# Nanobody designs against a sigma-70 region 2 domain protein

An isoleucine lies at the centre of a helical surface on the target, an RNA polymerase sigma-70 region 2 domain-containing protein from Sphingobacteriia. Phenylalanines and other isoleucines extend this hydrophobic patch, and charged residues border it. The binder is a 120-residue nanobody. All structures and changes in binding described here come from computation, not experiment.

Target sequence: MKEFEKYTDGEVIQKVVKGETKLFEIIIRRYNPFLYKIGRSYNYKHEDTQDLMQDTFIDVFIGLPKFENRSTLKTWIIKIMLNNCYKMQQKWSAKV

Starting nanobody: QVKLQQSGGGLVQPGGSLRLSCAASESIDNLLVAGWYRQAPGNQRELVATILLEFRITYADSVKGRFTISRDNAKNTVYLQMNNLEPGDTAVYYCNLRFLGRSGESEDYWGQGTQVTVSS

Backbone model:
């Protein structure tokens, strides 16, 4: 069994918040495919999608201590990605 | 307020090597992202390499296999080892460090730039 498959999202959050920050790689690996699909659905090219995903995981990492479990971690991460994609889209619209 | 001091650039022949350093005035233990960017005359600044949270490294396709990004927390320094340099690598190189702030926000800092010139 792969090491990252033995932890729930809740267990990973607890460990990362307590300082085991390398375990955040588990969250990145779990949610990369979902975030990539979102960026591509906005017609962002590969490089821009990768940048948005990095920004999203940074936002998630910063926000983990304040995550209140009012939704699943997956739902929360996806909302952050969608917001980041929306923000980039608005920047382009504002320049027109 | 974090200050970044870059060093290690210069003039080198094709095929040569250089090591760029980016020393922070404070501890980098809380560093979220370390990155190297470059800008050649007449071009936009482009990503060269990044480290996310000490473990996820990404390189631009043009430098894969030739450049290595690393960090040394004990010295509060981020490095870019550049091997097999080509004239197309000529640019000003900038380090960018993104820190976790005390209030939980991120704070970006940029180095002053280091010229790398690869001439035949």
């Amino acid at each position: 069994m792969k090491e990252f498959e033995k932890y729930t999202d809740g267990e990973v959050i607890q460990k990362v918040v307590k300082g085991e920050t390398k375990l955040f790689e588990i969250i990145i690996r779990r949610y990369n495919p979902f975030l990539y699909k979102i960026g591509r659905s906005y017609n962002y090219k590969h490089e821009d999608t990768q940048d948005l995903m990095q920004d999203t995981f940074i936002d998630v990492f910063i926000g983990l201590p304040k995550f209140e479990n009012r939704s699943t971690l997956k739902t929360w991460i996806i909302k952050i990605m969608l917001n980041n994609c929306y923000k980039m889209q608005q920047k382009w619209s504002a320049k027109v | 307020q974090v200050k970044l001091q870059q060093s290690g650039g210069g003039l080198v022949q094709p095929g040569g090597s250089l090591r760029l350093s980016c020393a922070a005035s404070e501890s980098i233990d809380n560093l979220l992202v370390a990155g190297w960017y470059r800008q050649a005359p007449g071009n936009q600044r482009e990503l060269v390499a990044t480290i996310l949270l000490e473990f996820r490294i990404t390189y631009a396709d043009s430098v894969k296999g030739r450049f290595t990004i690393s960090r040394d927390n004990a010295k509060n320094t981020v490095y870019l080892q550049m091997n097999n340099l080509e004239p197309g690598d000529t640019a000003v190189y900038y380090c960018n460090l993104r820190f976790l702030g005390r209030s939980g926000e991120s704070e970006d800092y940029w180095g002053q730039g280091t010229q790398v010139t690869v001439s035949s």

Numbering is sequential along each chain and follows no antibody scheme. At the start, the central isoleucine, target I58, meets binder V33 in CDR1, L52 in CDR2 and R98 in CDR3. Each design alters the running best, initially the starting nanobody, and is compared with it.

1. R98M is predicted to bind much worse. In CDR3, R98 forms a salt bridge with target D55 and lies against I58, whereas the methionine variant cannot be placed reliably. Methionine keeps a long, flexible chain but has no charge, which suggests that hydrophobic contact cannot replace the ion pair.

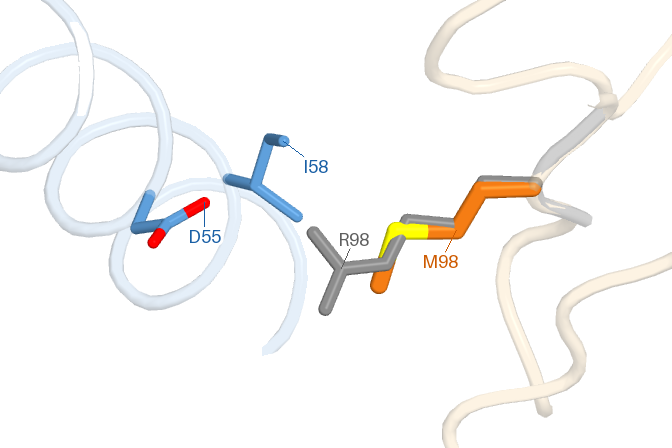
R98M laid onto the earlier design's pose, with the old side chain in gray, the new one in orange and target D55 and I58 in blue. Throughout, dashed lines are the polar contacts of just the one model drawn; some don't hold up in repeat predictions, and the text doesn't count them.

2. With F55R, predicted affinity decreases. The CDR2 phenylalanine rests against target K22, E25 and I28, and the arginine variant has no dependable modelled position. A flat ring probably suits the nonpolar parts of these side chains better than a flexible, charged group does.

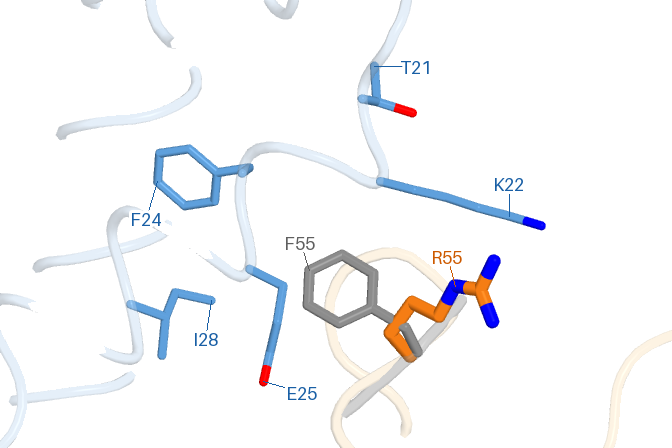
F55R laid onto the earlier design's pose, beside target T21, K22, F24, E25 and I28.

3. R56Y comes out behind in the prediction. R56, also in CDR2, pairs with target E25 and touches I28. Tyrosine gives up the salt bridge, and with its placement uncertain, there is no evidence that it gains anything in return.

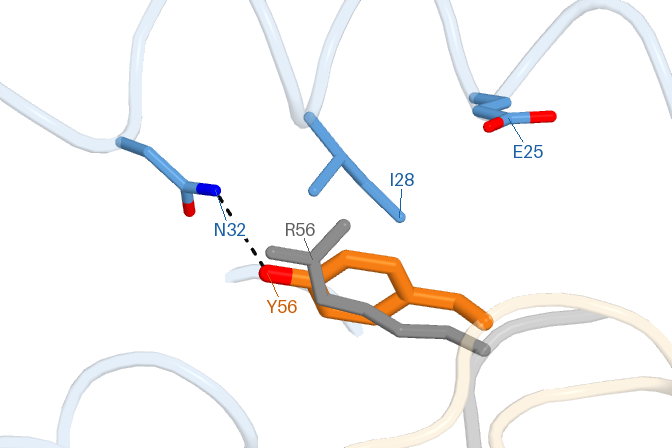
R56Y with target E25, I28 and N32.

4. V33L is a better predicted binder. Both side chains contact target I58 from CDR1, so the extra carbon and longer reach of leucine may simply fill the space more completely. Binder R56 now also lies near target R29, a potentially repulsive pairing. V33L is carried forward.

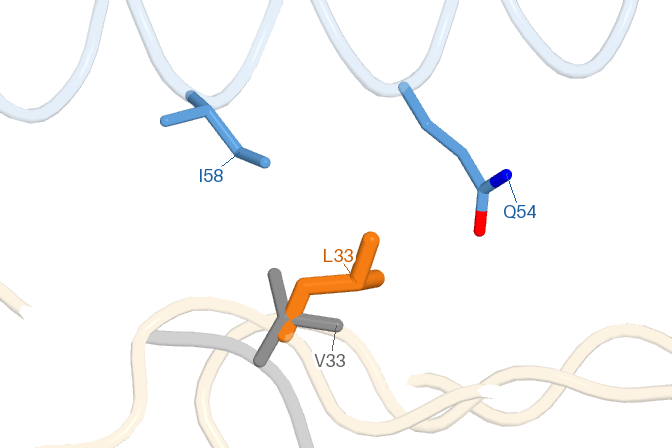
V33L with target Q54 and I58.

5. Predicted affinity increases with R56W. Arginine bridges to target E25 and touches I28 but sits close to the like charge of R29, while tryptophan lies against all three. Its broad ring system, together with relief of the repulsion, plausibly outweighs the lost salt bridge. Aromatic character alone may not suffice, given the tyrosine result, although that change was made without L33. The running best is now V33L+R56W.

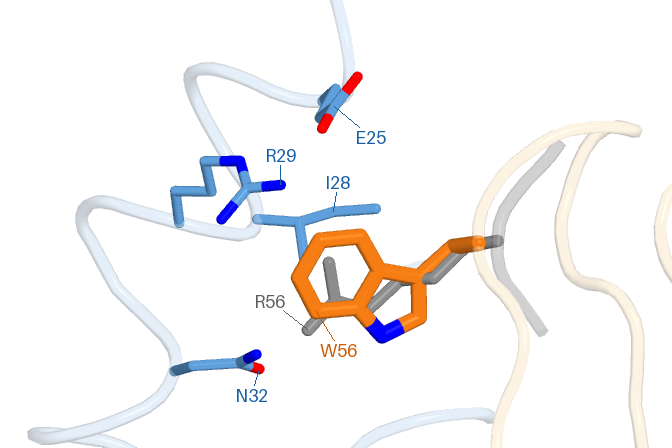
R56W with target E25, I28, R29 and N32.

6. L52I is a far poorer predicted binder. L52 contacts target I58 from CDR2, and its isomer leaves the binding geometry unresolved. Size and hydrophobicity are essentially unchanged, so the likely cause is shape, as isoleucine branches closer to the backbone.

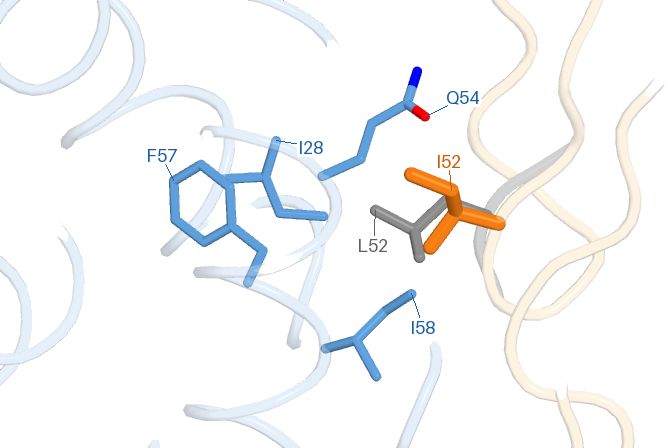
L52I with target I28, Q54, F57 and I58.

7. T50H is predicted to bind worse. In CDR2, T50 both touches target Q54 and forms a hydrogen bond with it. Histidine keeps the contact but loses the bond, presumably because its larger ring cannot put a polar atom where the threonine hydroxyl sits.

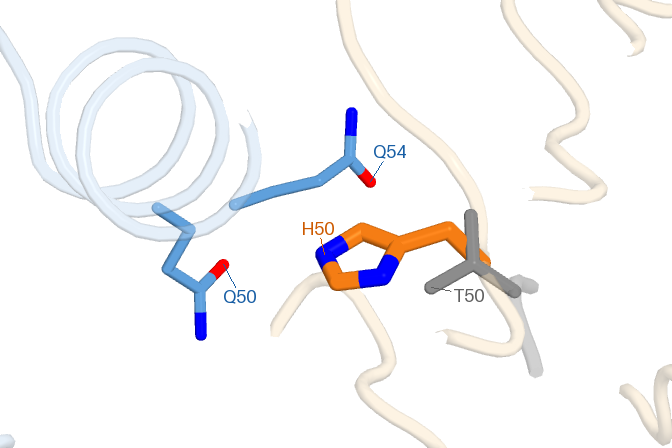
T50H with target Q50 and Q54.

8. G104H leaves predicted affinity about level. Glycine and histidine alike only graze target I62, so this CDR3 position appears peripheral. A hydrogen bond appears between framework Y37 and target D51, with no evident net benefit. The change is not kept.

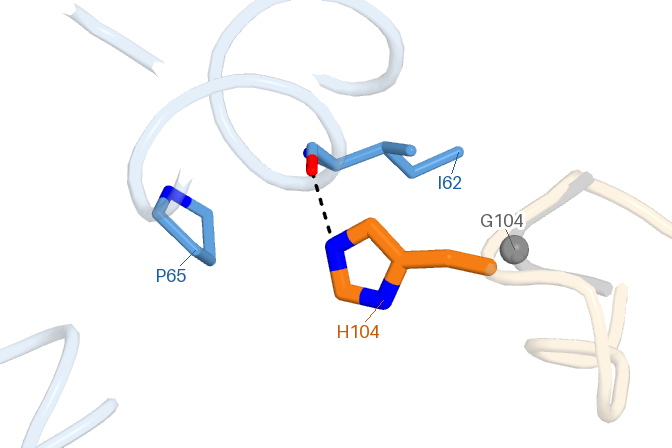
G104H with target I62 and P65.

9. R98T comes out far behind in the prediction. Threonine is neutral and too short to reproduce the reach of arginine to target D55 and I58, and no reliable complex emerges. Since a long nonpolar residue and a short polar one both fare badly, the salt bridge they each remove is the likeliest explanation.

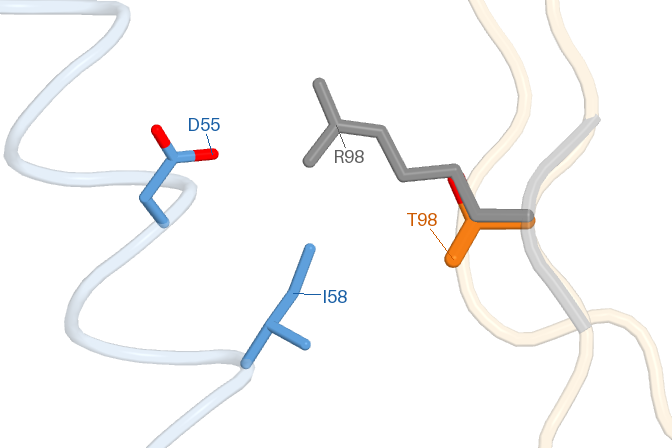
R98T laid onto the earlier design's pose, beside target D55 and I58.

10. F55R, now made on V33L+R56W, is again predicted to bind worse. Here phenylalanine spans target T21, K22, F24, E25 and I28. Arginine forms a salt bridge with E25 and still touches K22, but it brings a like charge close to that lysine and loses T21, F24 and I28. Elsewhere, binder Y37 and L47 engage target D51, and binder L52 reaches I28. These gains apparently do not make up for the ring.

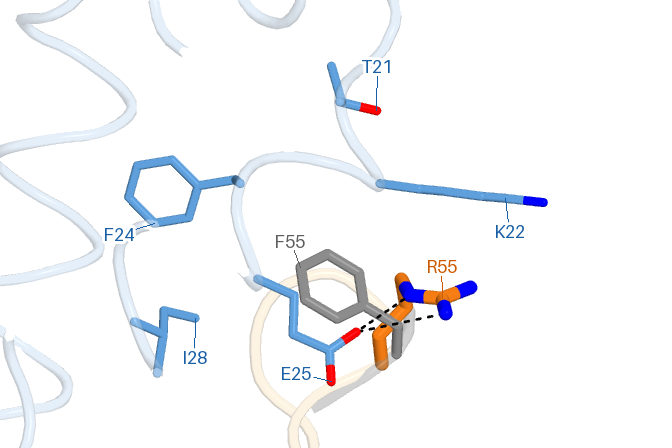
F55R with target T21, K22, F24, E25 and I28.

11. Predicted affinity decreases sharply with L52Q. The leucine that meets target I58 gives way to a polar amide, and the model no longer settles on a trustworthy arrangement. Glutamine differs in shape and would probably be costly to bury against a hydrophobic surface.

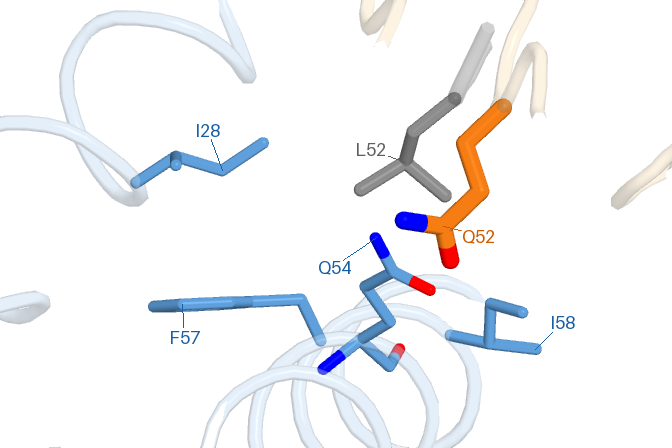
L52Q with target I28, Q54, F57 and I58.

12. L53N is predicted to bind much worse. From CDR2, L53 lies against the rings of target F24 and F61, while the position of the asparagine variant is uncertain. Asparagine has a similar outline to leucine, so the loss of hydrophobic character is the probable cause.

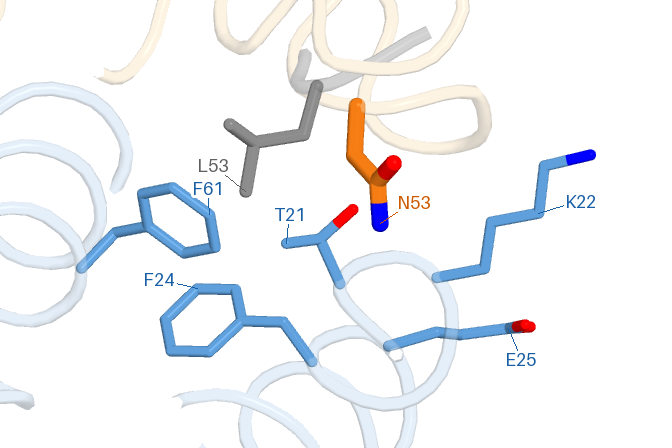
L53N with target T21, K22, F24, E25 and F61.

13. F55W is a much poorer predicted binder. Tryptophan retains target T21 and K22 but loses the contacts that phenylalanine makes with F24, E25 and I28. The hydrogen bond from binder Y37 to target D51 appears again without offsetting this. The larger ring seems unable to seat as deeply, and like arginine it fails to reach F24 and I28.

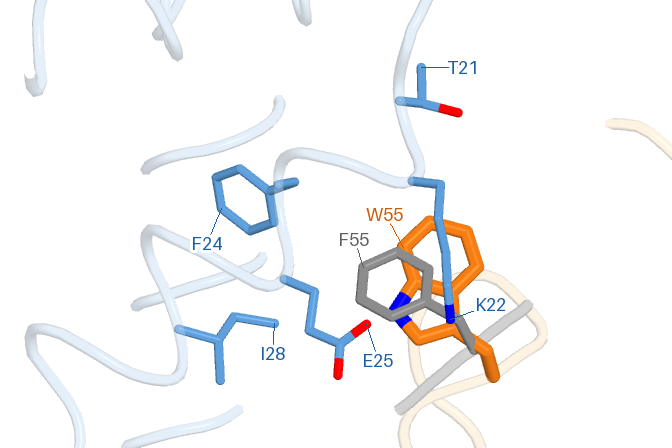
F55W with target T21, K22, F24, E25 and I28.

14. F99Y comes out ahead in the prediction. Neither residue makes a persistent contact with the target, so contacts do not explain the gain. An effect of the added hydroxyl on CDR3 conformation is possible but speculative. The running best becomes V33L+R56W+F99Y.

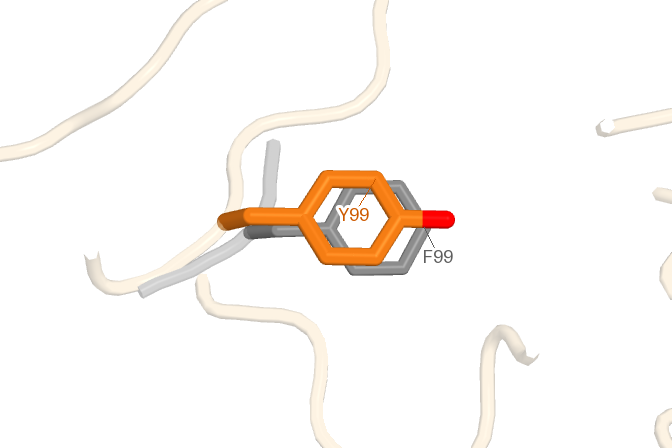
F99Y, with no target residue close enough to be drawn.

15. With L52Y, predicted affinity decreases steeply. Leucine contacts target I58, but the tyrosine variant yields no credible placement. A large, rigid ring probably crowds a space that fits leucine closely.

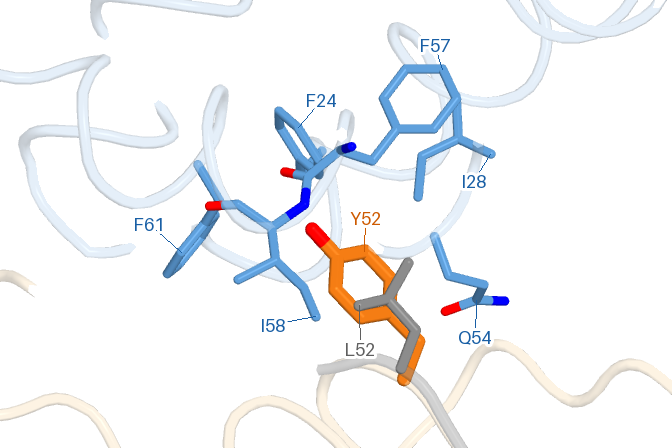
L52Y with target F24, I28, Q54, F57, I58 and F61.

16. L52M is predicted to bind far worse. Methionine keeps the contact with target I58 and adds I28, Q54 and F57, so lost contacts cannot account for the result. Its longer, more flexible chain may fit only with some strain. Together with isoleucine, glutamine and tyrosine, it suggests that the particular shape of leucine matters here.

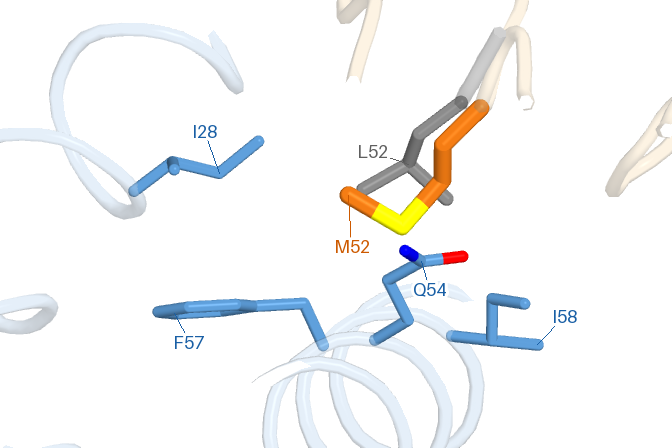
L52M with target I28, Q54, F57 and I58.

The best design overall is V33L+R56W+F99Y. It is predicted to bind far better than the starting nanobody, and its modelled interface is of moderate confidence.

Final nanobody: QVKLQQSGGGLVQPGGSLRLSCAASESIDNLLLAGWYRQAPGNQRELVATILLEFWITYADSVKGRFTISRDNAKNTVYLQMNNLEPGDTAVYYCNLRYLGRSGESEDYWGQGTQVTVSS

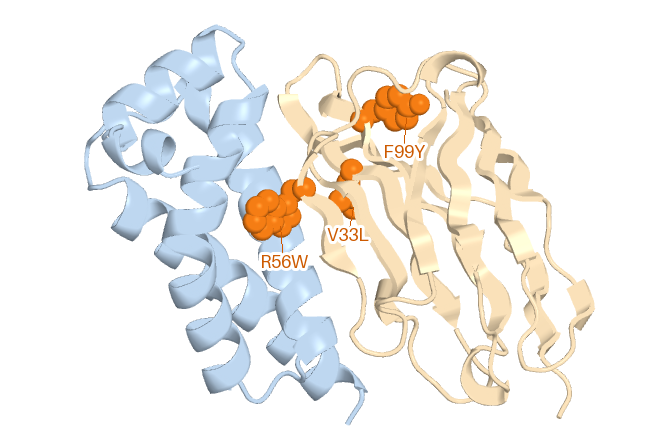
The final complex, with the target in pale blue, the binder in pale orange and the side chains changed by V33L+R56W+F99Y as orange spheres.

For this target, the predictions favor closely fitted hydrophobic side chains supported by specific polar contacts. Target I58 is best served by leucines at binder positions 33 and 52, and target F24 and F61 by leucine at 53. The helix spanning target T21 to R29 takes phenylalanine at binder position 55 and tryptophan at 56. Arginine at 98 supplies the salt bridge to target D55, and threonine at 50 the hydrogen bond to Q54. Tyrosine is preferred at 99 for reasons the contacts leave open, while position 104 tolerates histidine without gain.

Binder L32 and L100 cover target I62, with L32 also touching F61, and framework Y37 and D61 form hydrogen bonds with target D51 and H46, respectively. None of these positions is varied, so their importance is untested.

The predictions argue against removing the charge at binder position 98, making 53 polar, enlarging 50 or 55, or departing from leucine at 52, even conservatively. They also disfavor arginine beside target K22 or R29, including where it can pair with E25.